# A minibinder against a Francisella halioticida calcium-binding protein

Target sequence: MVKALNGGDNTIEGGSGNDRIETGAGSDMLSGGEGDDVIKAGARNDIITGGQCDDSLAGGAGSDTYEYSSGDGNDTINLAGDGSTDILKLNDISKDDILFSRVDNDLQINFQDQLSSIIVDDYFESQL

Starting binder, 92 residues: DKEYLKARKEAKKSMREFAKEKAGKFLTEETVEKRPLQGPLIVEAEGTYFAMLVAPINGVPEATPLPAKSEKLAKLYIKASNDMYSYKDLLQ

Predicted complex (target, then binder):
Amino acid sequence: MVKALNGGDNTIEGGSGNDRIETGAGSDMLSGGEGDDVIKAGARNDIITGGQCDDSLAGGAGSDTYEYSSGDGNDTINLAGDGSTDILKLNDISKDDILFSRVDNDLQINFQDQLSSIIVDDYFESQL
Amino acid sequence: DKEYLKARKEAKKSMREFAKEKAGKFLTEETVEKRPLQGPLIVEAEGTYFAMLVAPINGVPEATPLPAKSEKLAKLYIKASNDMYSYKDLLQ
């Protein structure tokens, strides 16, 4: 468990093992590394890399960037925040190999010739 | 703003074509409720920014990507899409 709940800009790397990383405000750079990690980045514009294996990522408020590379496993992203636009940056993946679909309330992103996927959790959920 | 109006035309065309493809001739004029606090999404690969546009299809929100050459244009597509969140705008 790594918590950095101060208002400063943090750079945190979980390394190997299943890590839990939580930060507060500030523009943070968070990397889970190897293992099934949980990352919650709080407020402001964060850069989040889940790394290998199956990760759970939440950027929180602000315009966040999620980085995903070929071989990073099955990740889940939650975009809940303040309505700011987030970016999912796909490294080493051809734009022609990306497949988007809806599964229940989730946006599912698959890649041709790969078994891994990204789930954007409750992307289509409407709340009043 | 001319750039916004051009982006709005492209987004409307994309969303209208998507709605017709998904619903065929069974389109309805139901208004989708306000979207949740979850933010809009851009997916970037190889320098192409896919603006994920959400359209109500017979009362159900669905998403379709609209490729843009820049992050700025993708954000304009998203802004225009959010401004047209009423299904009525897609029919006209």

The site is a sheet edge in the calcium-binding protein, or the portion of it shown. The binder's first strand pairs with it, P40, I42 and E44 making backbone hydrogen bonds to target D86, L88 and L90. Beside this seam, binder side chains cover target L79, L88, L90, F100, L107, Y123 and F124. Target S94 and K95 lie at one end, and the loops around G83 and Q127 at the other.

All structures and outcomes here are computed, with each effect judged by comparing predicted interfaces, and nothing is measured. Each variant is compared with the baseline, the best design up to that point.

## The loops flanking the first strand

P36→H + G39→N + E46→N + V60→Y leaves predicted binding essentially unchanged. N39 rests on target L79 and hydrogen-bonds to S126, where glycine made only glancing contact. N46, however, gives up the glutamate's contacts with target S94 and K95, so gains and losses may cancel. The starting design remains the baseline.

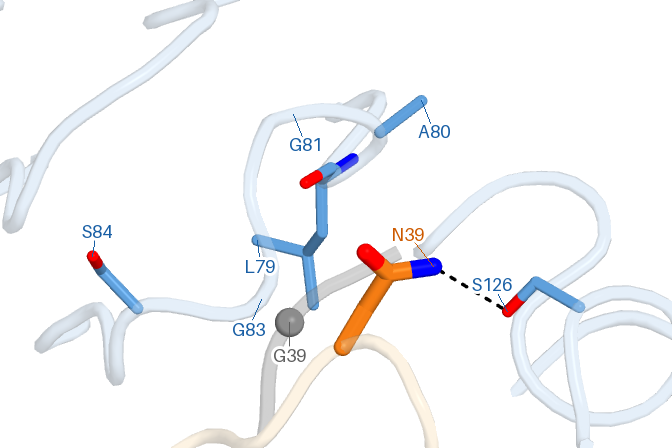
G39→N near target L79, G83 and S126, with the old side chain in gray, the new in orange and target residues in blue. The close-ups each come from a single predicted structure, whose polar contacts are dashed; only those that persist from model to model count as bonds in the text.

E33→L + A45→L + E46→R + A63→D brings a large predicted loss, and the model cannot place the binder reliably. In the baseline, A45 and E46 meet target K95, and A63 lies against F124. Arginine beside a lysine, or a carboxylate against an aromatic ring, could be unfavorable, but neither is tested alone.

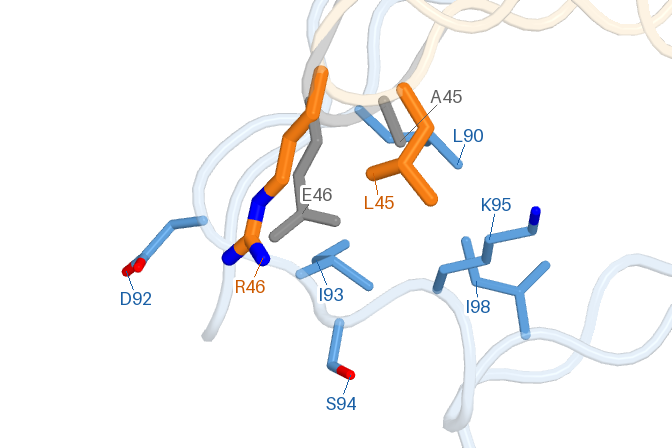
A45→L and E46→R near target L90, S94 and K95.

With Q38→I + G39→K + P61→A + E62→D, predicted binding is improved. I38 abandons the glutamine's contacts with target L79, A80, D121 and D122. K39 takes over that region, lying against target L79, G81 and Y123 and hydrogen-bonding to the D122 backbone. Lysine plausibly suits it by offering a long hydrocarbon stem with a polar tip. A61 keeps the hydrogen bond to target R102, and D62 stays peripheral. All four substitutions enter the baseline, sharing the credit.

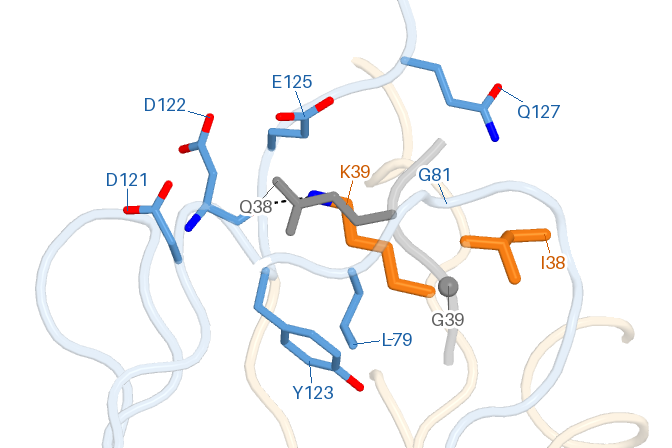
Q38→I and G39→K near target L79, D122 and Y123, with the old binder laid onto the new pose.

## The paired strand

R35→A + L41→W + I42→R + E46→Y ranks far worse, with no dependable binding mode. The baseline's L41 fits against target L79 and D86, while I42 covers T85. Tryptophan may be too bulky here, although the missing pose leaves that uncertain.

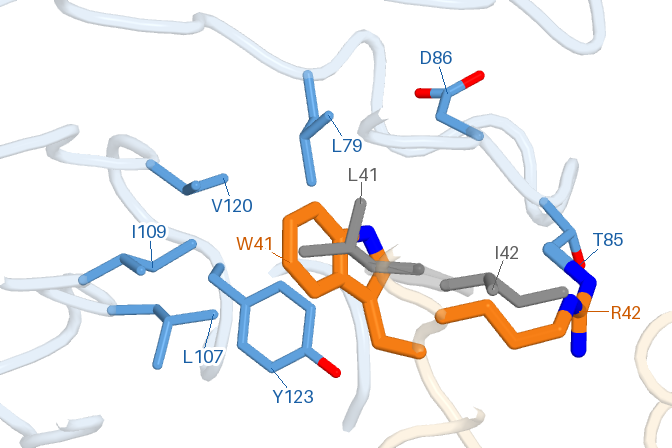
L41→W and I42→R near target L79, T85, D86 and Y123.

For L37→Y + V43→G + E71→D + K75→A, predicted binding is sharply reduced, and again no reliable pose emerges. Glycine removes the side chain that met target L88, L90 and F100, and generally makes a strand less stable. The helix residues that touched target I87 and T85, E71 and K75, are shortened too.

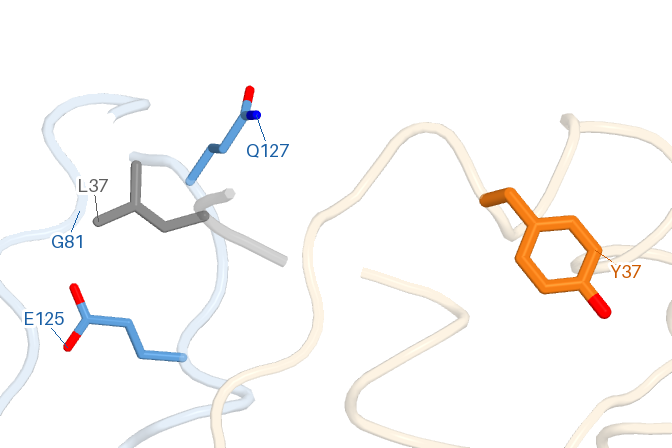
L37→Y near target G81, E125 and Q127, with the variant laid onto the earlier design's pose.

L41→I + I42→Q + E44→P + E71→Y gives a large predicted loss and an uncertain placement. E44 had paired with target L88 and L90 through its backbone. Proline lacks an amide hydrogen and cannot fully reproduce that pairing, making it a likely contributor.

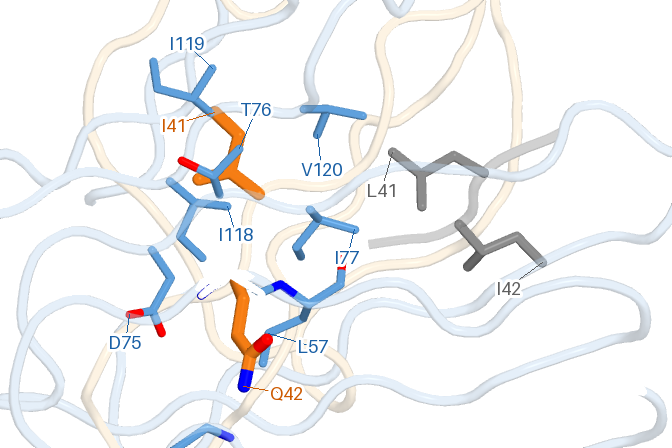
L41→I and I42→Q, with the variant laid onto the earlier design's pose and target L57, I77 and I119 among the residues drawn.

I42→Y + V43→W + E44→W + P65→L ranks worse. The strand pairing survives and the aromatics reach further: Y42 adds target I87, W43 adds I98 and I109, and W44 adds K89. L65 still meets target F100. Meanwhile, binder E71 and K75 lose hold of target I87 and T85, suggesting that the extra bulk displaces their helix.

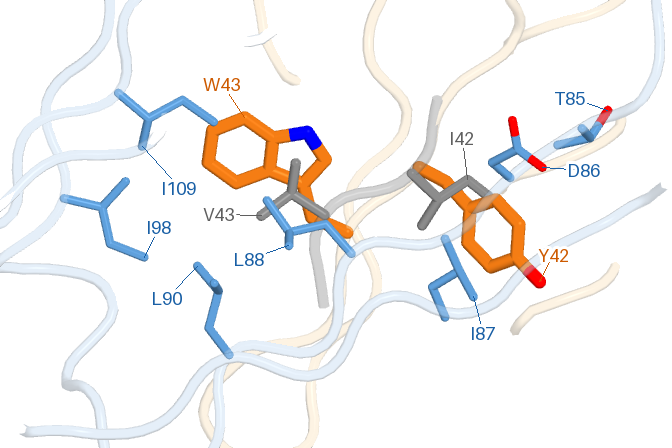
V43→W and I42→Y near target T85, I87, L88, L90 and I98.

## The hydrophobic face and its rim

Predicted binding is greatly reduced by L41→Y + V43→M + E44→I + M52→S. Y41 trades target D86 for L107 and Y123, and M43 trades L88 for I98. S52 no longer reaches target F100 or L107, probably leaving this nonpolar patch poorly covered. Binder K39 and P40 also shed contacts.

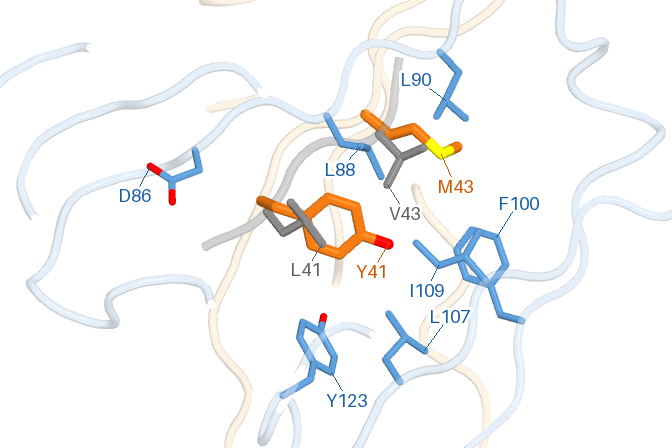
L41→Y and V43→M near target L88, L90, F100, L107 and Y123.

P36→A + I38→V + T48→E + V54→T produces a predicted loss. Positions 36 and 38 remain marginal, and E48 gains contact with target K95. T54 only grazes target Y123, which valine sat against. The two are similar in shape, so the hydroxyl may be a poor match for this aromatic surface.

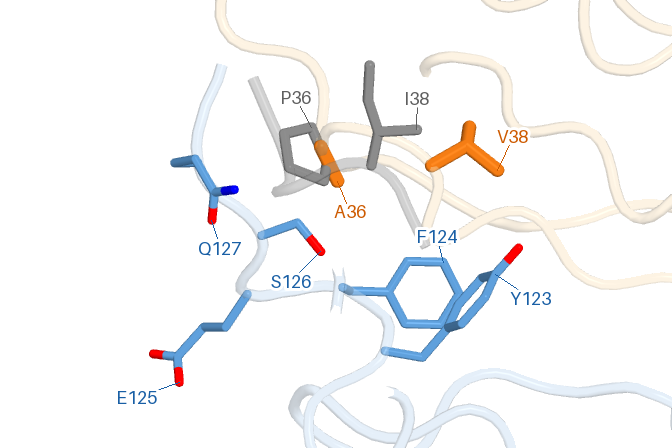
I38→V and P36→A near target Y123, S126 and Q127.

K34→L + I38→V + E44→R + A61→P ranks about level with the baseline. This time V38 makes backbone hydrogen bonds with target D82, G83 and Q127, so the loop's placement seems to depend on more than this residue. P61 adds packing on target R102, F124 and L128. R44 preserves the strand pairing but brings a positive charge near target K89, perhaps offsetting those additions. The baseline stays.

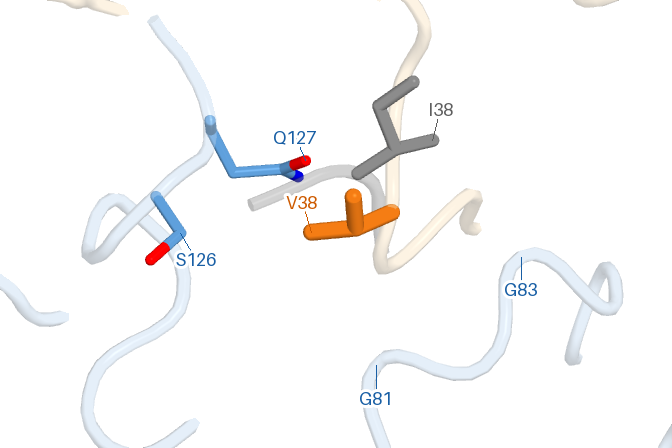
I38→V near target G81, G83, S126 and Q127.

L41→Q + A45→D + D62→E + E71→L ranks far worse. Q41 keeps the leucine's neighbors and adds target Y123 and a hydrogen bond to the D86 backbone. D45 bonds to the target K95 backbone but sits against L90 and I98, while binder E46 loses its contacts. Burying polar groups among hydrophobic residues may cost more than the new bonds repay.

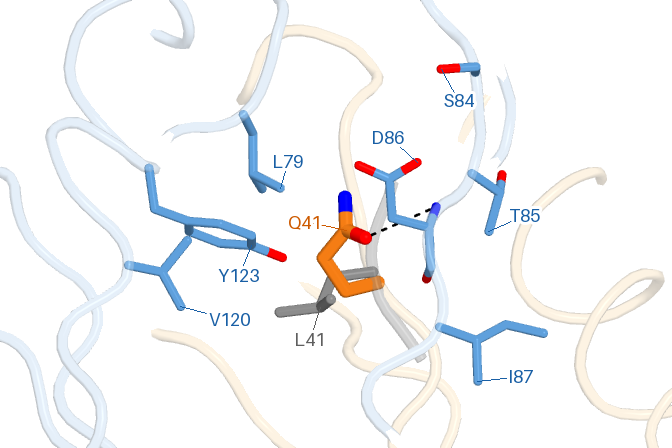
L41→Q near target L79, D86 and Y123.

## The two ends of the site

K34→M + E46→D + P56→L + M84→F yields a predicted gain. D46 lies against target S94 and K95, without the glutamate's hydrogen bond. Nearby, binder A45, T48 and F50 gain contact with target L90, K95 and F100, respectively. L56 reaches target L128, which proline did not, while M34 and F84 make no lasting contact. Closer packing at both ends may explain the result, and all four substitutions join the baseline.

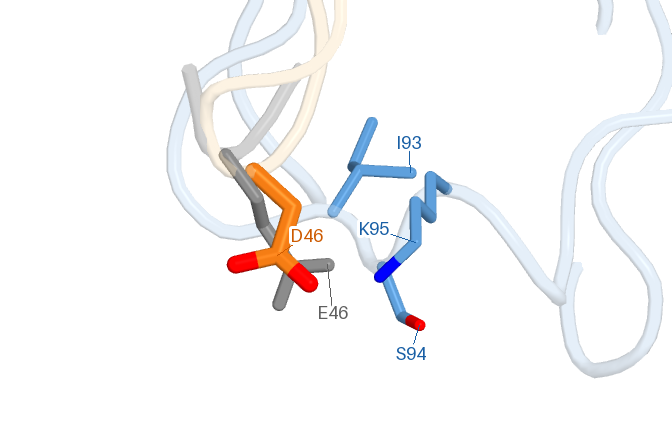
E46→D near target I93, S94 and K95.

A large predicted loss follows E33→A + L37→F + K39→L + L56→I. L39 retains target Y123 and Q127 but loses L79, G81 and the lysine's hydrogen bonds. Binder I38, by now paired with target D82, loses that bond too. F37 picks up target L128 as I56 withdraws from it. The pattern suggests that lysine helps anchor this loop.

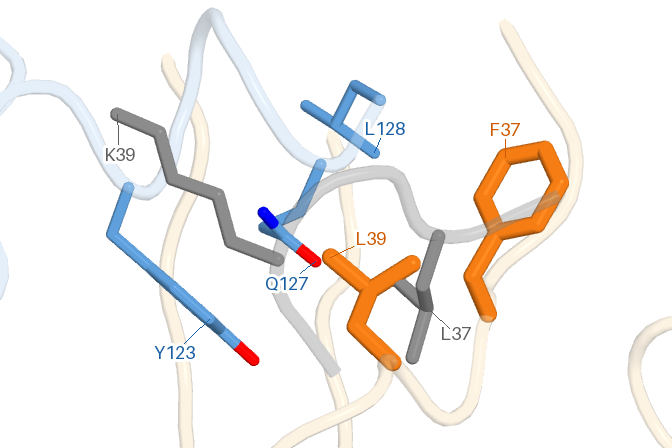
K39→L and L37→F near target Y123, Q127 and L128, with the old binder laid onto the new pose.

With R35→Q + L37→R + M52→N + D62→A, predicted binding drops steeply. Q35 and R37 form backbone hydrogen bonds to target Q127 and E125, but binder I38 loses its pairing with D82 and G83. N52 leaves target F100 and L107, as serine did. Either the rearranged loop or the uncovered patch could be responsible.

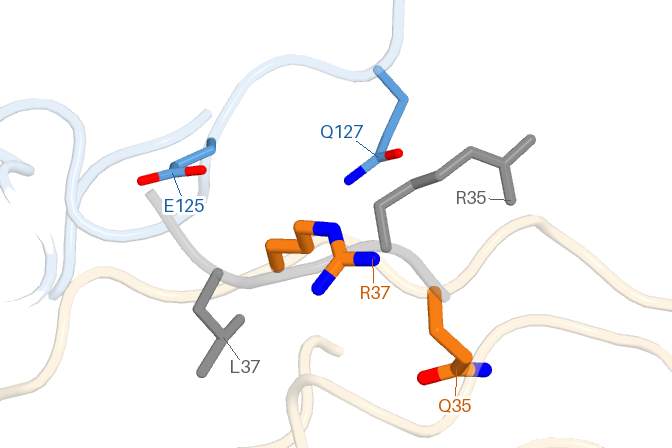
L37→R and R35→Q near target E125 and Q127, with the old binder laid onto the new pose.

## The sheet and its neighbors

I42→E + V43→F + D46→Y + A61→I ranks far worse and cannot be docked with confidence. The replaced residues spanned the site, touching target T85, L88, S94 and F124, among others. Three grow larger and the fourth becomes charged, but no single cause can be picked out.

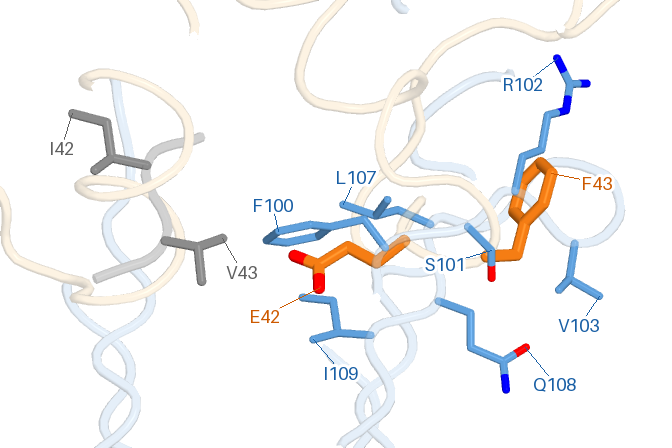
V43→F and I42→E, with the variant laid onto the earlier design's pose and target F100, L107 and I109 among the residues drawn.

Predicted binding is reduced with M34→F + V43→L + V54→A + D62→Y. L43 keeps target L88 and F100 but misses L90. A54 loses target Y123 and hardly reaches L128, while F34 and Y62 offer little contact. Valine's branched, nonpolar shape appears to fit both 43 and 54 better.

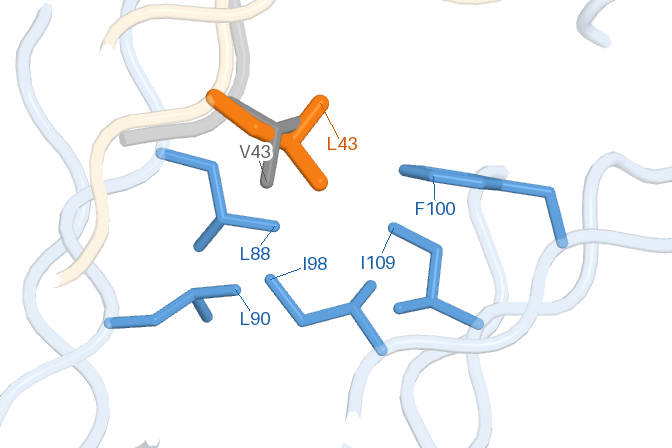
V43→L near target L88, L90 and F100.

I38→L + E44→T + A45→S + A63→G makes no appreciable difference to predicted binding. L38 and T44 preserve the backbone bonds of their predecessors. S45 stays against target L90 and hydrogen-bonds to the I93 and K95 backbone, while G63 loosens contact with F124. These modest changes seem tolerated together, but are not carried forward.

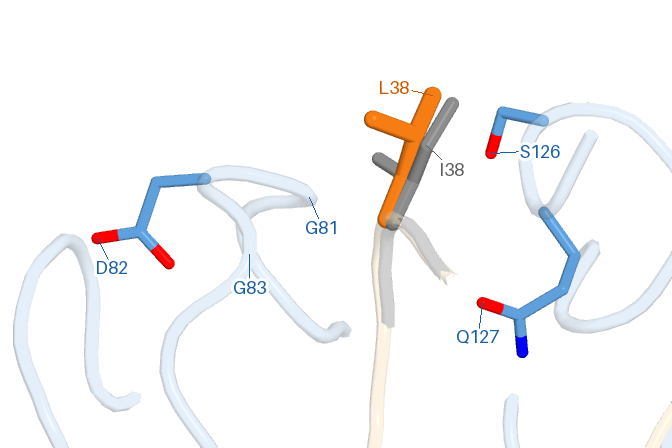
I38→L near target G81, D82, G83 and Q127.

## What this target wants

The best design carries K34→M + Q38→I + G39→K + E46→D + P56→L + P61→A + E62→D + M84→F. It ranks better than the start and has a confidently predicted interface.

Its sequence: DKEYLKARKEAKKSMREFAKEKAGKFLTEETVEMRPLIKPLIVEADGTYFAMLVALINGVADATPLPAKSEKLAKLYIKASNDFYSYKDLLQ

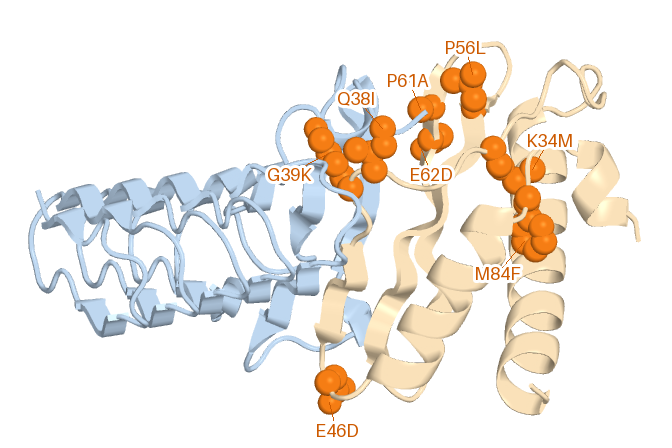
The whole final complex, with the target pale blue, the binder pale orange and side chains that differ from the start as orange spheres.

Because substitutions always come in groups, preferences at single positions are inferences. The predictions favor an unbroken strand at binder 40–44, paired with target D86, L88 and L90. They favor keeping L41, I42 and V43, since every variant altering one ranks worse. Binder M52 over target F100 and L107, and V54 against Y123, supply further nonpolar cover.

At one end, the favored arrangement has binder K39 reaching across target L79 and Y123 to the D122 backbone, with L56 against L128. At the other, it has a small residue at binder 45 and a short acidic one at 46, beside target K95. Binder 38 and 44 bond largely through their backbones and accept some variety.

The predictions argue against proline, glycine or large aromatics in place of binder 41–44, polar residues on the hydrophobic face, and bulk at 45 or 46. Added contacts do not bring a predicted gain reliably, especially when existing ones are displaced.